The target is an AraC family transcriptional regulator from Cytophagales, or possibly one domain of it: MNEEIVYINNMSSPRDILLVSQALEHLGLRVKEIEIGAAAYMNPEEVERGIIGKALENIGYALVDPEAKLFTERIRSLISAFIDDMLRRPQHISLEEYLEQECKESFGFICQRFQTISGQRLRTYYKRMRIERAKILLNHSLTLQEIAAKLDFKSAKHLARTFKEVTGQAASAYIKRQLLTSMQKIV

The starting design is a 63-residue minibinder: MSEFDEIEYILDKSEREPLSAREQFRLFKFAQKMQQFLGRGLSARAQDLYDRVRAFFPRLSRQ

Modelled complex:
Amino acid sequence: MNEEIVYINNMSSPRDILLVSQALEHLGLRVKEIEIGAAAYMNPEEVERGIIGKALENIGYALVDPEAKLFTERIRSLISAFIDDMLRRPQHISLEEYLEQECKESFGFICQRFQTISGQRLRTYYKRMRIERAKILLNHSLTLQEIAAKLDFKSAKHLARTFKEVTGQAASAYIKRQLLTSMQKIV
Amino acid sequence: MSEFDEIEYILDKSEREPLSAREQFRLFKFAQKMQQFLGRGLSARAQDLYDRVRAFFPRLSRQ
């Protein structure tokens, strides 16, 4: 009997590995290898893929095509790399040009496919990632004006509005909370 | 055998015959690992193998 493999979305931590492994073994599968995103197992009772998929869905996971999973992970990695490069260089190509060059696909196709697979709009994801990086820069005492320039926001005002939209709190409140947390750790 | 040598061997095999689950798992994990370095750049060999792994999975889906 040959080993079988499935690819699994919504796994991100060792806890997910444990939960998925337990679910598969409960179905009578013998897990041979499991890591974030994939599991290989023996299937002596010939459990159907549809039953496996439903069992995983019941606990918050999903079977996914490996091509689709690699695609979305690639797009997320490229966006992270783009933000890192943007922070290192004062001038850069657009995100659209970058992704088109790296993926050799139109930006429209990339956006549509990313949304279809992940359930997220690509530009919304990009906005969130820039705000996550803005948090780091605020902790290093950069001004909103400096951060807006570094992360390609139209202005400090635009960054401030977006920061509150994404995080639910003003940037100034975020900085104050981080300072209070740091003072507590010193004690 | 280095990890790159192993991946290349598996990819070459895939052009002649179906891969086992374990071999597919190895290719998948290799692609995920290489994607961590896209911003810093991949060596020419790493990039070539990564591109070949990405091309393998669409062929698998079309079967």

The site spans strands and helices of the target. From the binder's second helix, A21 and F25 lie against the strands, around target I5 and E33 to E35. Binder F28 reaches between target Y7 and the helix bearing P66, K69 and L70. Binder Q32, Q35 and L38 follow that helix past E73, R74 and L78, and the binder's third helix rests alongside.

All structures and effects on binding described here are computed rather than measured. Each mutant is made from, and compared with, the best design so far, called the working design.

What is F25→E likely to do to binding? Likely diminish it greatly. In the second helix, the binder's phenylalanine lies across target I5, E33, I34, E35, A38 and A39, whereas the glutamate mutant cannot be placed reliably on the target. The replacement probably costs a broad nonpolar contact while bringing negative charge toward an already acidic patch. F25 stays.

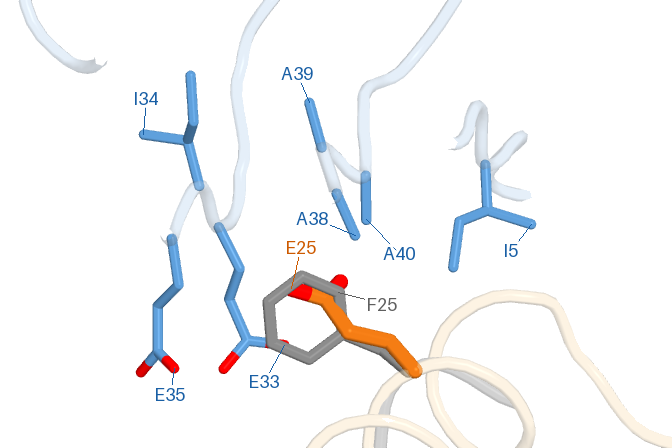
F25→E overlaid on the earlier design's pose, with the old side chain gray, the new one orange, and target I5, E33 to E35 and A38 to A40 blue. In every panel, a dashed line is a polar contact in that particular model; only those that persist from model to model count as bonds in the text.

Is A21→P a neutral change as far as binding goes? Yes, it is predicted to be about neutral. Proline touches target E3, E4 and I5 just as alanine does. It often disrupts helices, but this position lies near the start of the binder's second helix, where its ring is probably easier to accommodate. The working design keeps alanine.

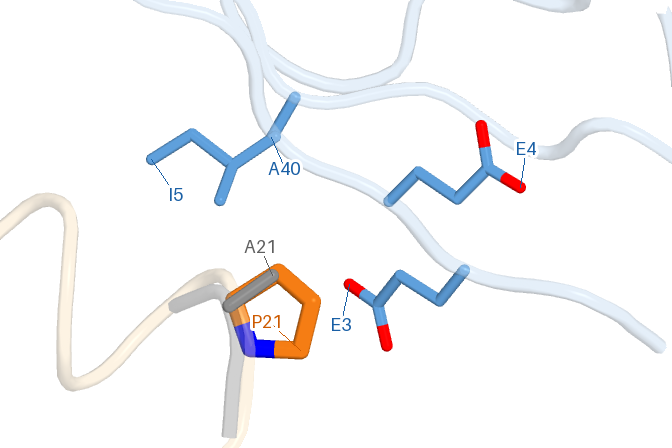
A21→P beside target E3, E4, I5 and A40.

Is Q47→R deleterious to binding of the target? No, it is predicted to be highly advantageous. Neither side chain holds a steady target contact from this third-helix position, and small shifts around binder A21 and F25 do not explain the gain. Added positive charge may suit the site's many acidic residues. This mutant becomes the working design.

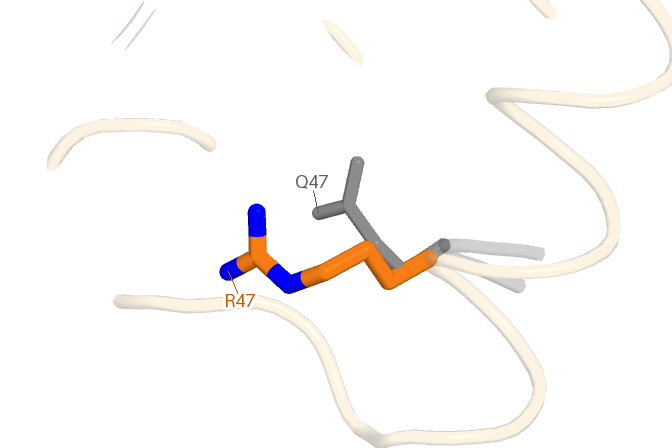
Q47→R, with no target residue near enough to draw.

Which better describes the L38→F mutant: a stronger binder than the working design, or a weaker one? A weaker one, by prediction. From the loop after the binder's second helix, both side chains rest against target R74 and L78. The unchanged partners leave the loss unexplained, though a rigid ring may fit less comfortably than leucine, which is retained.

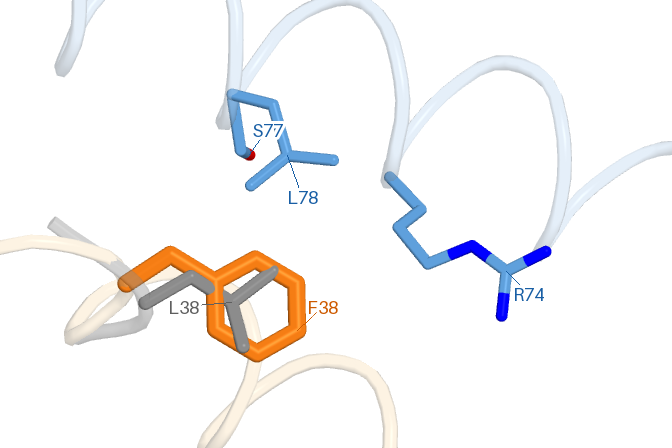
L38→F with target R74, S77 and L78.

Compare the Q35→N mutant with the working design: which binds more tightly? Neither; their predicted binding looks equivalent. The shorter amide in the second helix keeps glutamine's contact with target R74, adds a hydrogen bond to the backbone of target L70, and bonds to target S77 through its own backbone. Binder R40 also engages target S80, A81 and D84. These additions bring no clear benefit, so Q35 remains.

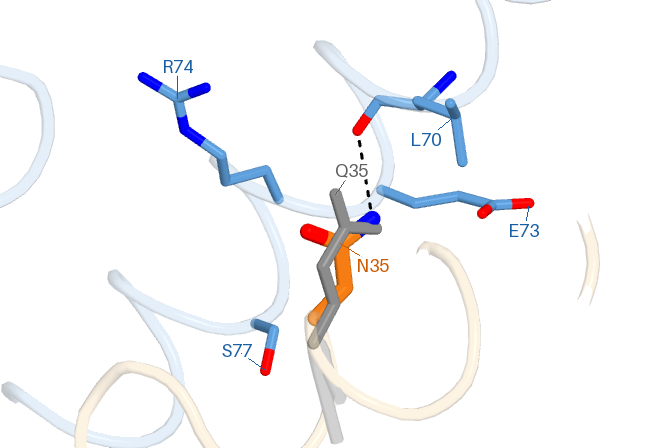
Q35→N with target L70, E73, R74 and S77.

Which word fits the L38→V mutant's expected binding: stronger or weaker? Weaker. Valine in this loop still touches target L78 but loses leucine's contact with R74, probably because it is shorter. Binder R40 again picks up target S80, A81 and D84, without making up the difference. Leucine stays, preferred over both a larger and a smaller nonpolar residue.

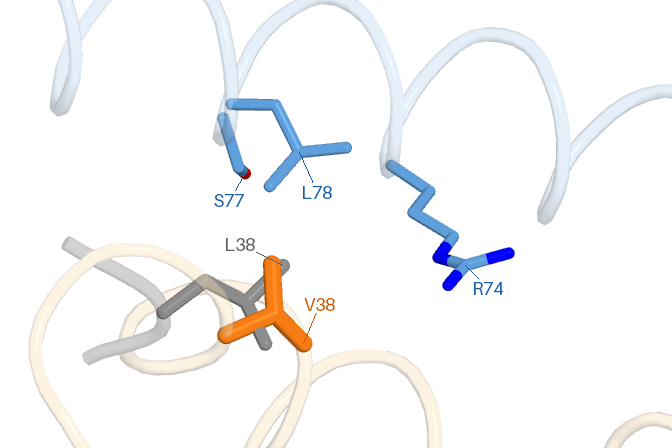
L38→V with target R74, S77 and L78.

What is Q32→R likely to do to binding? Likely diminish it sharply. Glutamine in the second helix lies against target E73 and hydrogen bonds to it. Arginine makes a salt bridge with E73 and a hydrogen bond to the backbone of target I36, while binder F25 loses touch with target A39 and A40. The longer side chain may disturb the surrounding fit despite its attractive charge. Q32 is kept.

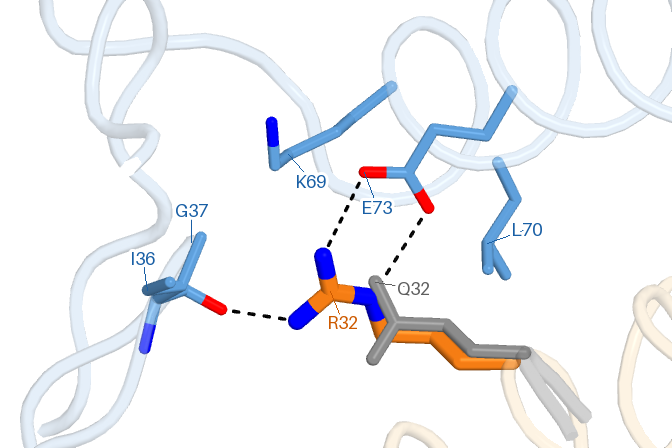
Q32→R among target I36, G37, K69, L70 and E73.

Is L11→A neutral for binding? No, it is predicted to be beneficial. Neither residue has a lasting contact with the target from this spot in the first helix. Elsewhere, binder A21 regains target E3 and E4, and binder F25 trades target A39 and A40 for I34. The effect is presumably indirect, perhaps through how the binder's helices settle together. A11 joins R47 in the working design.

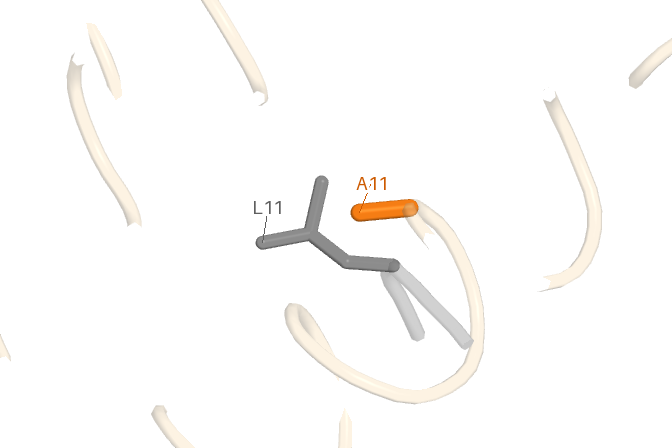
L11→A, with no target residue close enough to show.

Does F25→S harm binding of the target? Yes, the predicted harm is severe. Phenylalanine covers target I5, E33, I34, E35 and A38, but with serine no dependable bound arrangement emerges. Serine is uncharged, which suggests that charge repulsion is not needed to spoil this position and that losing nonpolar bulk is enough. The replacement is dropped.

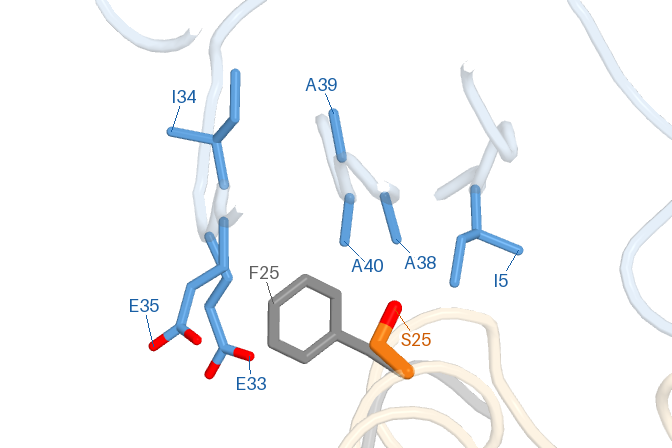
F25→S overlaid on the earlier design's pose, with target I5, E33 to E35 and A38 to A40.

Is the F28→W mutant better described as a stronger or a weaker binder than the working design? A much weaker one, as modelled. Phenylalanine in the second helix nestles among target Y7, A38, P66, K69 and L70. Tryptophan keeps these partners except A38, but binder A21 leaves target E3, E4 and I5 for E33. The larger ring plausibly shifts the helix along the strands. F28 remains.

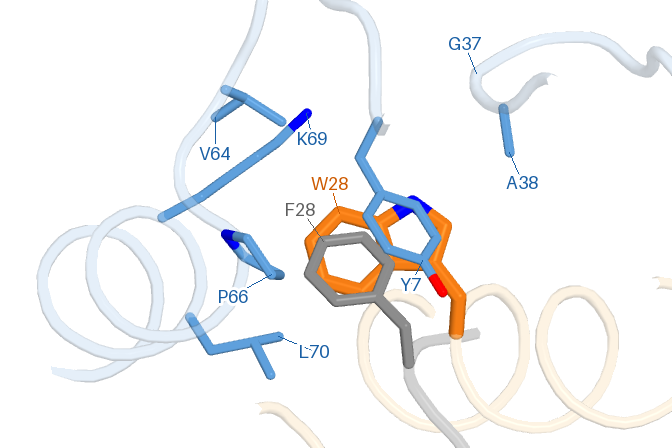
F28→W among target Y7, G37, A38, V64, P66, K69 and L70.

Set the P58→A mutant beside the working design: which is expected to bind more tightly? The mutant. Proline in the third helix leans on target E67, which alanine only grazes, and binder Q24 gains a hydrogen bond to target Y7. Since direct contact at the replaced position shrinks, the benefit may come from a more regular helix, which alanine generally favors. A58 is carried forward with A11 and R47.

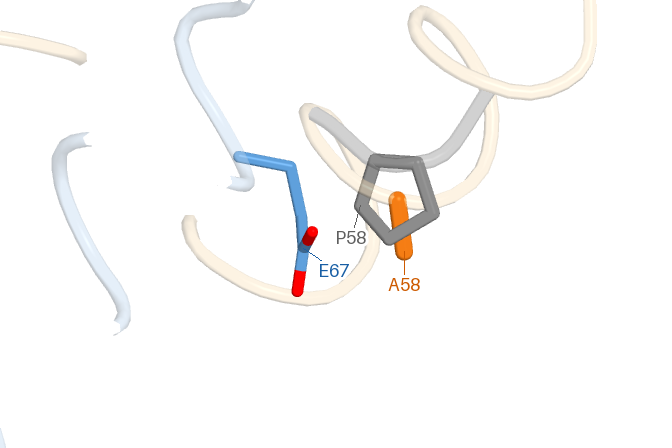
P58→A beside target E67.

Stronger or weaker: which describes the F25→Q mutant's predicted binding? Weaker. Glutamine still touches target I5 and forms hydrogen bonds to Y7 and E35, but gives up the ring's packing against E33 to E35 and A38. Binder F28 also loses target G37 and A38. Glutamine's length and lack of charge may soften the loss relative to serine and glutamate, yet polar bonds seem an incomplete substitute for nonpolar cover. F25 stays.

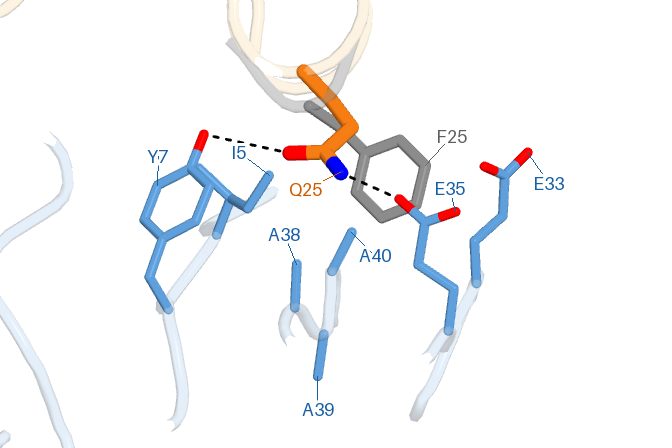
F25→Q with target I5, Y7, E33, E35 and A38 to A40.

What effect is F28→P likely to have on binding? Likely a large loss. Phenylalanine spans target Y7, G37, A38, P66, K69 and L70, while the proline mutant's position on the target is uncertain. Proline probably both empties this niche and distorts the middle of the second helix, a less forgiving place than position 21. The working design is unchanged.

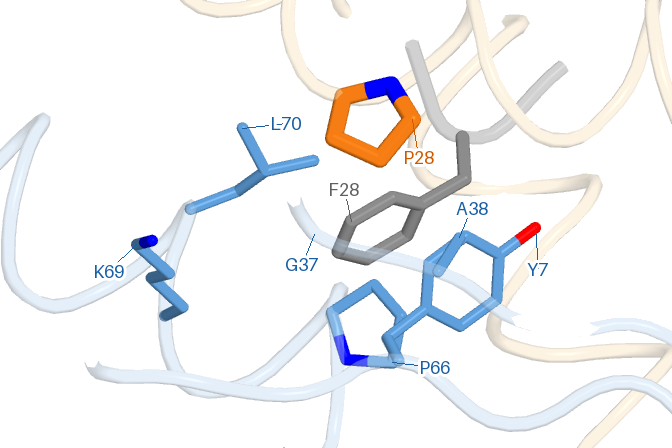
F28→P overlaid on the earlier design's pose, with target Y7, G37, A38, P66, K69 and L70.

Is A21→N a neutral change for binding? No, it is computed to be detrimental. Asparagine preserves alanine's contacts with target E3, E4 and I5 and adds a hydrogen bond to the E3 backbone. However, binder Q24 loses its bond to target Y7, and binder F25 and F28 lose target I34 and G37, respectively. Fitting the amide may loosen the neighboring turns of the helix. Alanine is retained.

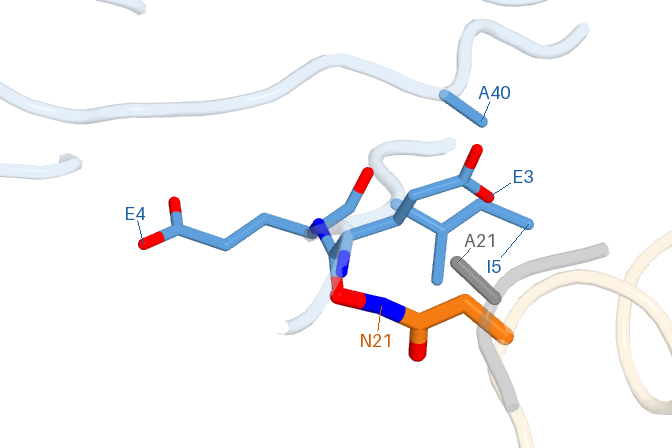
A21→N beside target E3, E4, I5 and A40.

Is F25→L deleterious to binding? No, it is predicted to be roughly neutral. Leucine holds on to target I5, E33 and E35, though it misses phenylalanine's contacts with I34 and A38. A sizable nonpolar side chain therefore seems sufficient here, even without an aromatic ring. With no clear gain, the working design keeps F25.

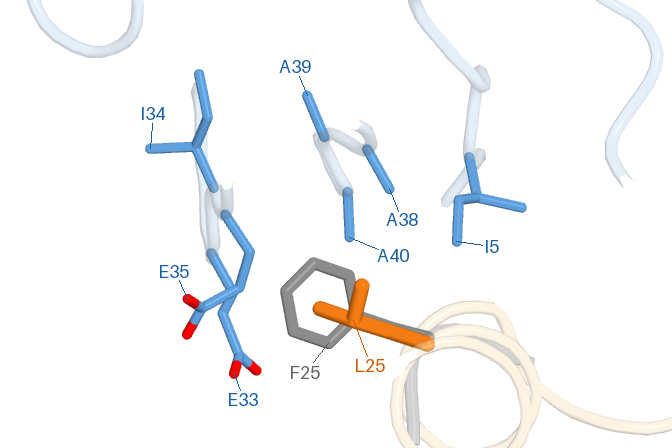
F25→L with target I5, E33 to E35 and A38 to A40.

The best design overall carries L11→A, Q47→R and P58→A, and is predicted to bind far better than the start: MSEFDEIEYIADKSEREPLSAREQFRLFKFAQKMQQFLGRGLSARARDLYDRVRAFFARLSRQ

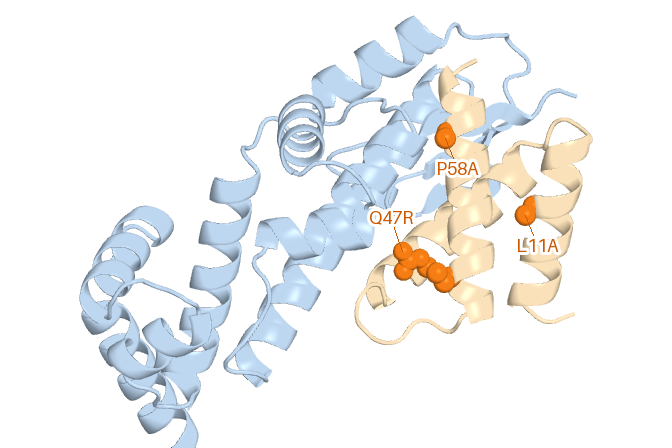
The whole final complex, with the target pale blue, the binder pale orange, and the replaced side chains A11, R47 and A58 as orange spheres.

The final interface is modelled with confidence. In it, binder R47 forms a salt bridge with target E102, which could help explain arginine's value, although that contact is not steady when the replacement first appears. Binder R40 pairs with target D84, and binder F57 lies against target Y7, P66, E67 and L70, but no mutant tests either position.

For this target, the predictions favor a nonpolar center on the binder's second helix. Position 25 calls for phenylalanine or leucine over the target's strands, and position 28 for phenylalanine between target Y7 and L70. Around that center, they favor compact alanine or proline at 21, glutamine at 32 facing target E73, either glutamine or asparagine at 35, and leucine at 38 against target R74 and L78. The predicted gains come from outside the center, with arginine at 47 and alanine at 11 and 58.

The choices to avoid, by the same predictions, are polar or acidic residues at 25, tryptophan or proline at 28, arginine at 32, asparagine at 21, and valine or phenylalanine at 38. A new hydrogen bond or salt bridge appears to be a poor trade when it unsettles the packing of binder F25 and F28.